Engineer: The target is a toxin from the Rhizobium/Agrobacterium group, possibly a single domain of it: MKRLIVSPRAARDIDGIFDYTEEQWGLDQAITYTLGLKSSLQEICEGGRRGRKIPQLTKAYLIVTYQSHYLVYRETRQAIVLIRILHQRMNIGRHL

The starting minibinder is: MSREERLRSALEKAKALLEASGGKPFTEAQKREALEIISEHRKAAKGSESKEKVLKKPVAVYVDAEDLKEFIERLEAALAQ

Computed backbone of the complex, before any changes:
């Protein structure tokens, strides 16, 4: 089981998503979305799910889809490093 | 409400939830309550002097008893300053 490292940029993405979801649909929806997001990250760390590569990028990033967002991460021997969480409507190359 | 009052209120709620769990893994309801406590604390701190970073973890990682213990430790450290 690999440990999760949340980059500073990804931490801000998560907090922004929580705040936006709460503003749009209320606290209960923000909590529900956030619990599911953590479950997806835990599945990746446990090896139960693996993302796909992004062929357009020189860095070896992997993507998993969770609801309306892409979880963008890289993998080391010991860790899953969460780089960004981007809304699916965003241009991935522009925001990485 | 003053910064100290907000910190003590969040601390009391977090400690009560941790005690109610009795050392067991959080139920789904307890996970929701933990996030409510942390969210209300964050919300009360926005736009005030309490922009200080008592929360270093993003909200998405505050879902179990160990996360809540870390939240408590940060609140206690902030009150000790």
């Amino acid at each position: 089981m690999k440990r999760l490292i949340v980059s500073p940029r990804a931490a801000r993405d998560i907090d922004g998503i929580f705040d936006y979801t709460e503003e749009q649909w209320g606290l209960d929806q923000a909590i529900t979305y956030t619990l599911g997001l953590k479950s997806s990250l835990q599945e990746i760390c446990e090896g139960g799910r693996r993302g796909r590569k992004i062929p357009q990028l020189t860095k070896a990033y992997l993507i998993v889809t969770y609801q309306s967002h892409y979880l963008v991460y890289r993998e080391t021997r010991q860790a899953i490093v969460l780089i960004r969480i981007l809304h699916q409507r965003m241009n991935i190359g522009r925001h990485l | 409400m003053s910064r100290e009052e907000r910190l003590r209120s969040a601390l009391e709620k977090a400690k009560a939830l941790l005690e109610a769990s009795g050392g067991k893994p959080f139920t789904e309801a307890q996970k929701r309550e933990a996030l409510e406590i942390i969210s209300e604390h964050r919300k009360a701190a926005k736009g005030s002097e309490s922009k200080e970073k008592v929360l270093k973890k993003p909200v998405a990682v505050y879902v179990d008893a160990e996360d809540l213990k870390e939240f408590i430790e940060r609140l206690e450290a902030a009150l000790a300053q």

Analyst: The structures are modeled, and every effect on binding is a prediction drawn from them, not a measurement.

Engineer: Binder Glu36, in helix 2, rests against target Ile31. What does Glu36Asp do?

Analyst: It ranks far lower than the starting design, which remains our reference. The model cannot place this mutant reliably, so contacts offer no explanation.

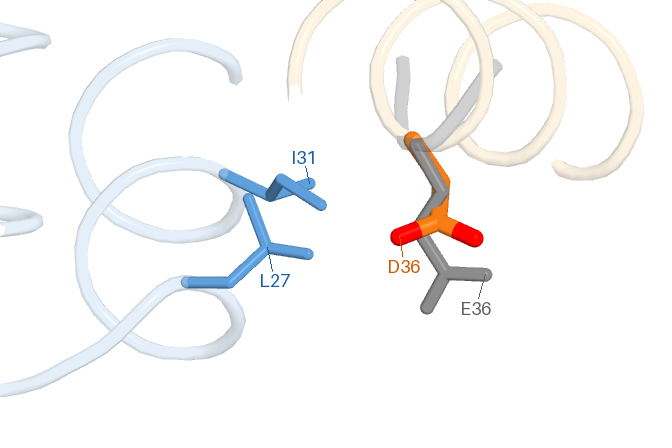
Glu36Asp is shown with the old side chain gray, the new one orange, and target Leu27 and Ile31 blue. Each close-up shows one of several predicted models, with close polar atoms joined by dashes; the text counts only contacts that most of the models share.

Engineer: Next door, binder Leu35 touches target Ile31 and Leu35. What about Leu35Tyr?

Analyst: That is predicted to weaken binding greatly. No dependable bound arrangement emerges; perhaps the ring is too bulky for this hydrophobic patch.

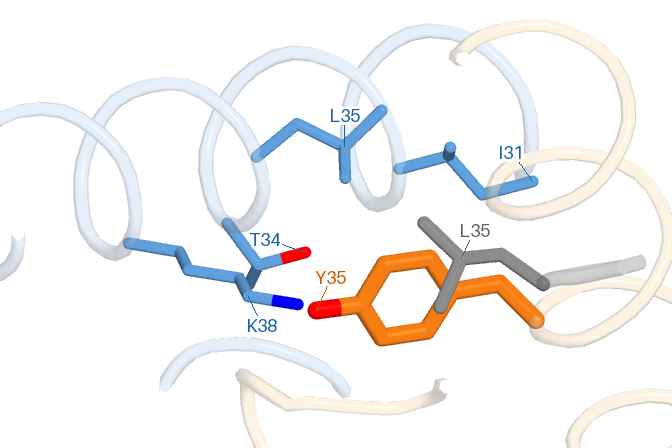
Leu35Tyr is shown with target Ile31, Thr34, Leu35 and Lys38.

Engineer: In the binder's loop, Val61 hydrogen-bonds through its backbone to target Lys38. How does Val61Ala fare?

Analyst: It ranks higher and becomes the reference. Ala61 only grazes Lys38, but the backbone of binder Ala60 takes over the bond, and binder Arg32 gains one to the backbone of target Asp28. A smaller side chain may let the loop settle better.

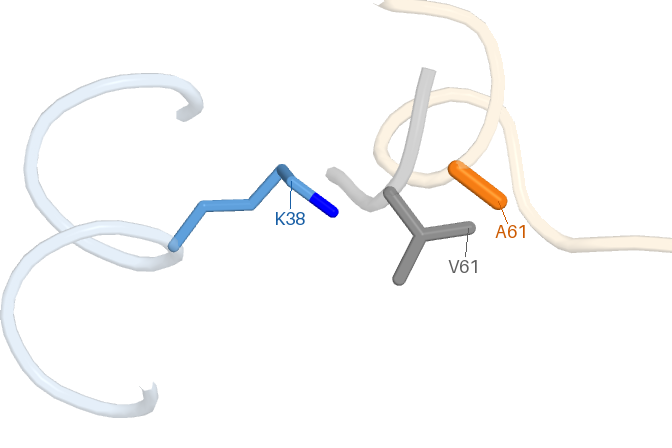
Val61Ala is shown with target Lys38.

Engineer: Binder Lys43, in helix 2, forms a salt bridge with target Glu22. And Lys43His?

Analyst: The mutant is much less likely to bind, by the model. Histidine touches Glu22 and hydrogen-bonds to it, but, being mostly neutral, probably cannot replace the charge attraction.

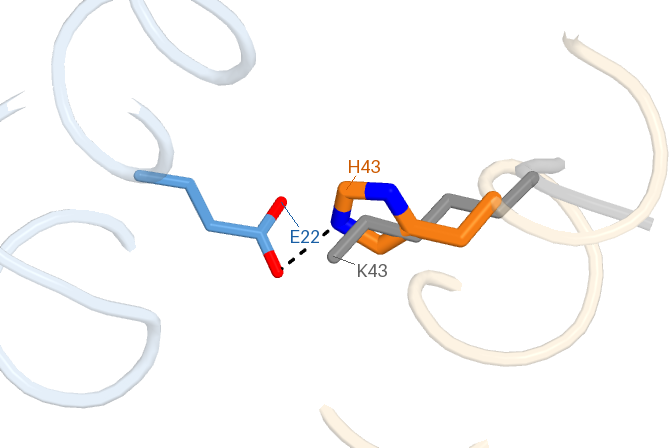
Lys43His is shown with target Glu22.

Engineer: What does Leu35Asn do at the binder's contact with target Ile31 and Leu35?

Analyst: It ranks far lower, with no trustworthy placement on the target. A short polar amide is presumably a poor partner for those greasy side chains.

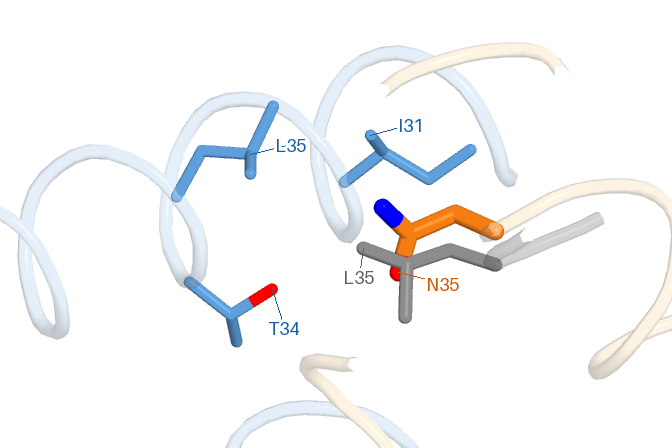
Leu35Asn is shown with target Ile31, Thr34 and Leu35.

Engineer: And Leu35Met, facing the same two target residues?

Analyst: It is predicted to weaken binding, though less severely. Methionine keeps both contacts and also reaches target Phe18 and Thr34. The added contacts don't explain the drop; ordering a more flexible chain may carry a cost.

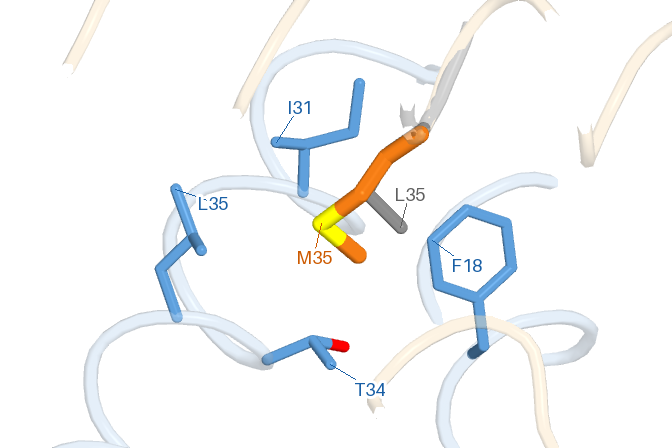
Leu35Met is shown with target Phe18, Ile31, Thr34 and Leu35.

Engineer: How about Leu35Trp against that patch?

Analyst: It ranks far below the reference, and the model finds no convincing complex. As with tyrosine, a large ring may not fit.

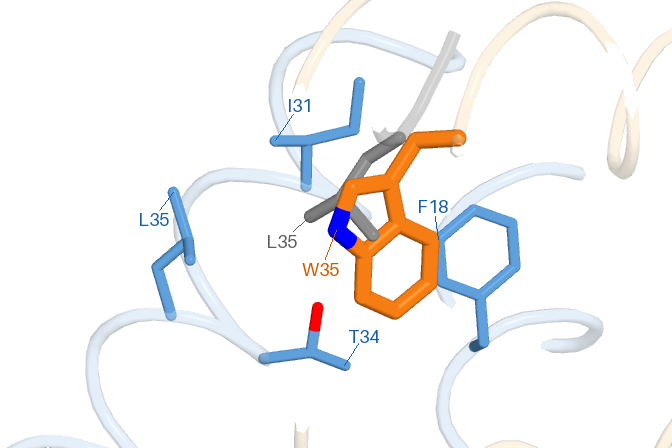
Leu35Trp is shown with target Phe18, Ile31, Thr34 and Leu35.

Engineer: Pro58, in the binder's loop, sits against target Ala11 and Ile14. What happens with Pro58Met?

Analyst: Predicted binding weakens sharply. Methionine finds no lasting contact, and the hydrogen bonds from binder Arg32, Val59 and Ala60 to target Asp28, Asp15 and Lys38, respectively, disappear. Proline's rigidity likely holds the loop in shape.

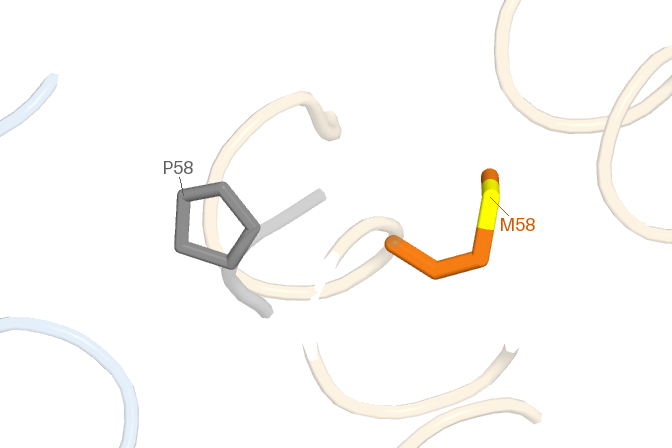
Pro58Met is shown with the old binder overlaid on the new pose and no target residue near enough to draw.

Engineer: Binder Arg42, in helix 2, makes a salt bridge with target Asp19. What about Arg42Asn?

Analyst: It ranks much lower. Asparagine keeps no stable hold on the target. Binder Pro58 also leaves target Ile14, and the hydrogen bonds to target Asp28 and Lys38 go. Arginine's reach and charge probably steady the wider interface.

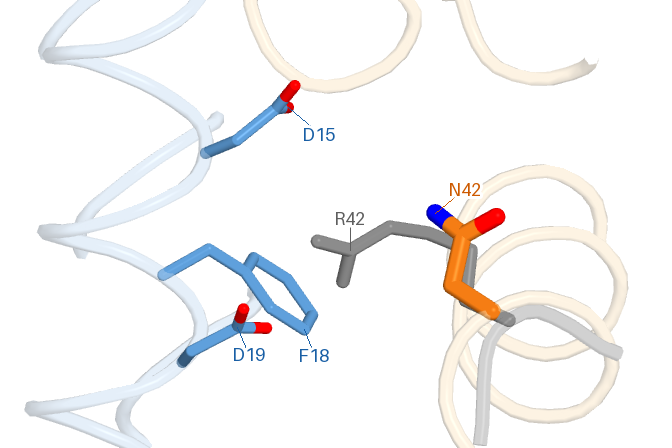
Arg42Asn is shown with target Asp15, Phe18 and Asp19.

Engineer: Returning to the salt bridge with target Glu22, how does Lys43Ser compare?

Analyst: By the model, it is far less likely to bind. Serine scarcely reaches Glu22, and a new bridge from binder Arg42 to target Asp15 doesn't compensate. Both substitutions here suggest that the positive charge matters.

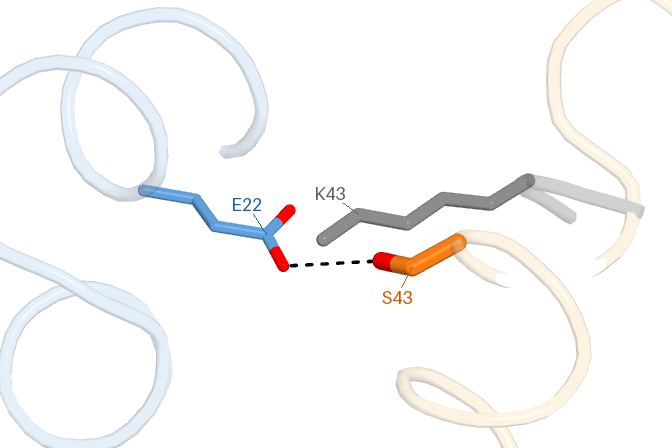
Lys43Ser is shown with target Glu22.

Engineer: The binder's loop residue Val59 touches target Asp15 and Phe18, and its backbone hydrogen-bonds to Asp15. What does Val59Arg do?

Analyst: It is predicted to weaken binding greatly. Arginine merely brushes target Ile14 and Asp15. Binder Lys43 gains contact with target Glu22, but binder Ala60 and Val63 release target Lys38, and the bond to target Asp28 breaks. A long charged chain seems to dislodge the loop.

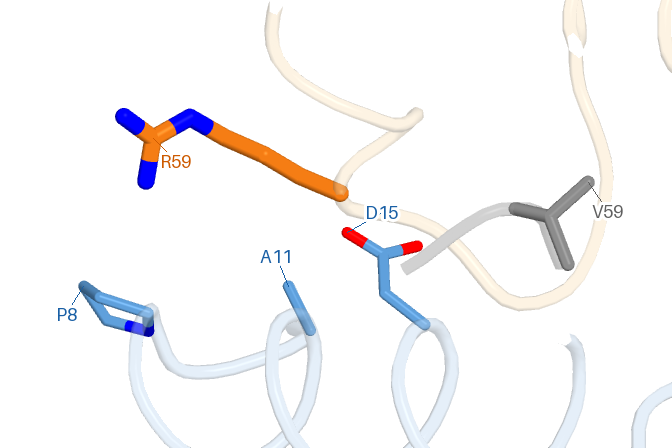
Val59Arg is shown with target Pro8, Ala11 and Asp15, the old binder overlaid on the new pose.

Engineer: And Val59Ile, at that same contact with target Asp15 and Phe18?

Analyst: It ranks far higher and joins Val61Ala in the reference. Isoleucine keeps the backbone bond and the Phe18 contact, while binder Leu35 now also meets target Thr34. The extra carbon plausibly fills space beside Phe18 while preserving valine's branched shape.

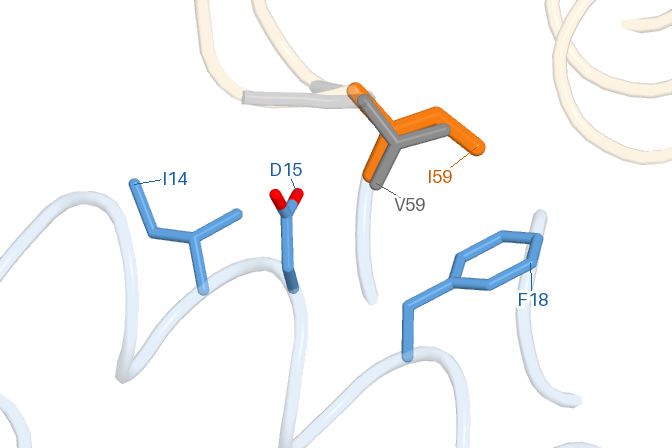
Val59Ile is shown with target Ile14, Asp15 and Phe18.

Engineer: With binder Leu35 now against target Ile31, Thr34 and Leu35, what about Leu35Ile?

Analyst: That mutant ranks much lower. It trades target Thr34 for Phe18 and keeps the other two. Since the size is unchanged, branching nearer the backbone probably suits the patch or the helix less well.

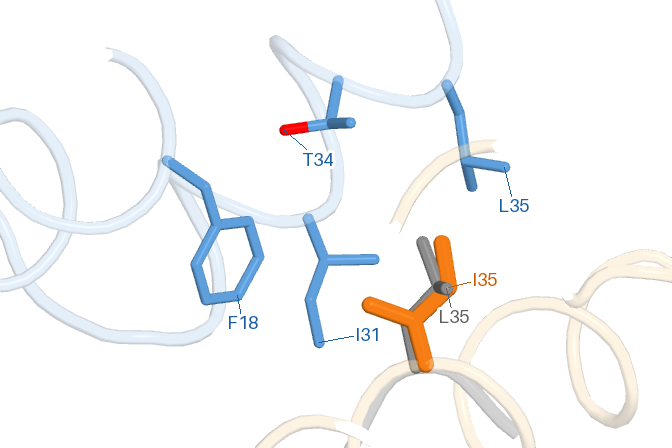
Leu35Ile is shown with target Phe18, Ile31, Thr34 and Leu35.

Engineer: In this reference, binder Glu36 touches target Ile31 and lies near target Asp28, also negative. How does Glu36Asp fare here?

Analyst: It ranks about level and isn't kept. Aspartate only skims target Leu27 and Ile31. Its large penalty in the starting design is absent, so the effect appears to depend on the surrounding sequence.

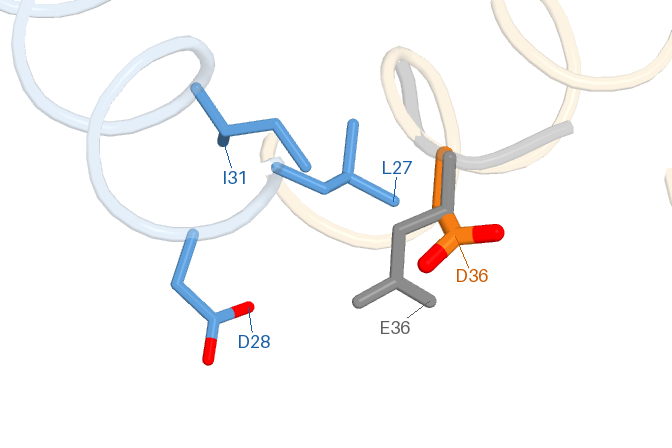
Glu36Asp is shown with target Leu27, Asp28 and Ile31.

Engineer: Binder Ala77, in helix 4, has no consistent contact with the target. What does Ala77Lys change?

Analyst: Predicted binding is essentially unchanged, and the reference stands. Lysine finds no partner either, presumably because it lies outside the interface.

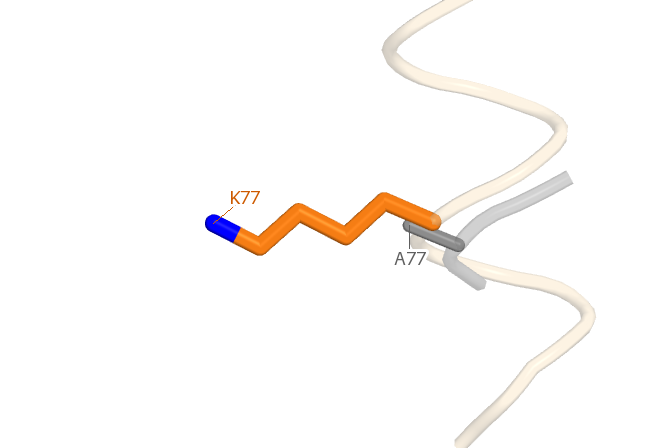
Ala77Lys is shown with no target residue near enough to draw.

Engineer: What about Glu36Leu, replacing the acid beside target Ile31 and Asp28?

Analyst: The model makes binding much less likely. Leucine still touches Ile31, the like-charge pairing is gone, and binder Val63 gains contact with target Leu35, so the contacts don't account for the loss.

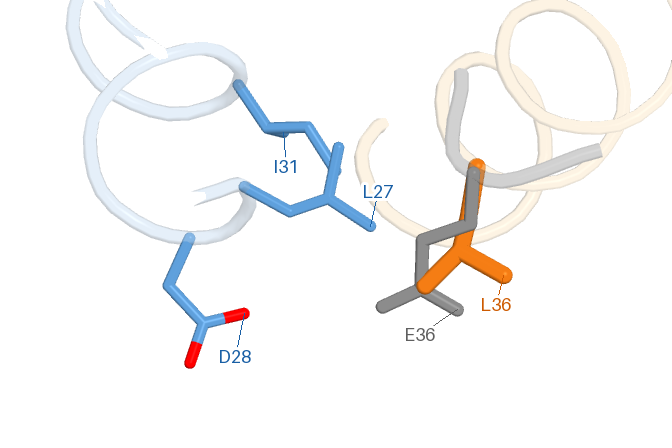
Glu36Leu is shown with target Leu27, Asp28 and Ile31.

Engineer: Binder Pro58 still meets target Ala11 and Ile14. How does Pro58Val do?

Analyst: It ranks far lower. Valine keeps Ala11 but swaps Ile14 for target Asp15. Binder Glu36 picks up target Leu27, while binder Leu35 loses target Thr34. Again, the loop may need proline's constraint.

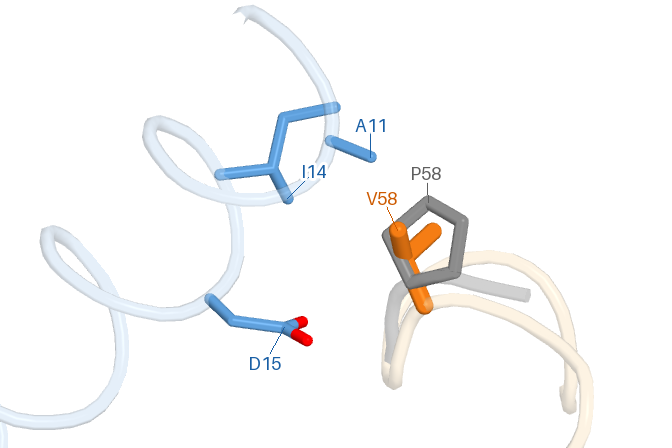
Pro58Val is shown with target Ala11, Ile14 and Asp15.

Engineer: In the loop, the backbone of binder Ala60 hydrogen-bonds to target Lys38. And Ala60Leu?

Analyst: It roughly ties with the reference, so alanine stays. Leucine lies against target Ile14, Leu37 and Lys38, binder Lys31 reaches target Leu35, and binder Asp64 forms a salt bridge with Lys38. These gains may simply offset losing the backbone bond.

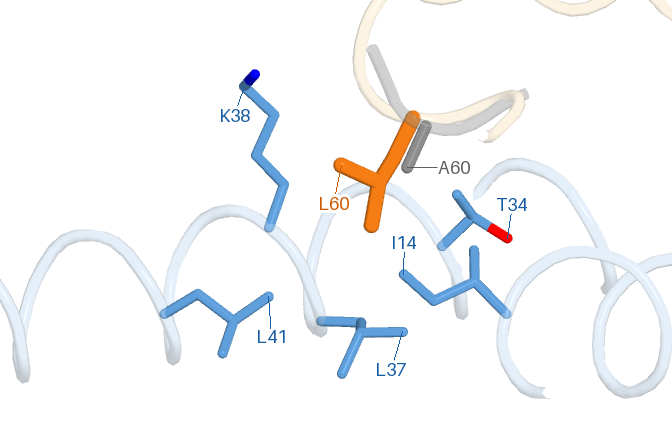
Ala60Leu is shown with target Ile14, Thr34, Leu37, Lys38 and Leu41.

Engineer: Which design ranks highest overall?

Analyst: The one carrying Val59Ile and Val61Ala, which ranks far above the start and has a confidently modeled interface: MSREERLRSALEKAKALLEASGGKPFTEAQKREALEIISEHRKAAKGSESKEKVLKKPIAAYVDAEDLKEFIERLEAALAQ

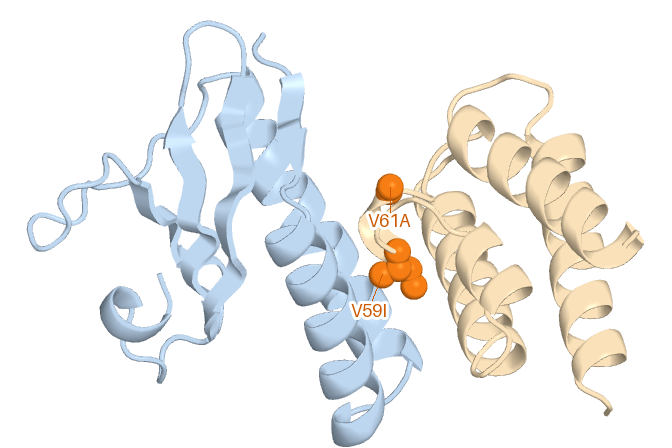
The final complex shows the target in pale blue and the binder in pale orange, with the Val59Ile and Val61Ala side chains as orange spheres.

Engineer: What does this target want from a binder?

Analyst: The predictions favor a closely fitted hydrophobic center bordered by positive charges. On binder helix 2, that means leucine at 35 against target Ile31, Thr34 and Leu35, with Arg42 and Lys43 pairing with target Asp19 and Glu22. Binder Arg32 hydrogen-bonds to target Asp28 and Thr32, and binder Ser39 and Val63 touch target Phe18 and Lys38, respectively, though no mutant tests these positions.

In the binder's loop, they favor proline at 58 against target Ala11 and Ile14, isoleucine at 59 beside target Phe18, and a small alanine at 61, with backbone bonds to target Asp15 and Lys38. Binder position 60 tolerates leucine, and 77 tolerates lysine.

They disfavor rings, a polar amide or even differently shaped hydrophobic chains at binder position 35, leucine at 36, losing the charge at 42 or 43, replacing Pro58, and arginine at 59. Glutamate is the safer choice at 36, since aspartate is tolerated in only one of the two sequences tried.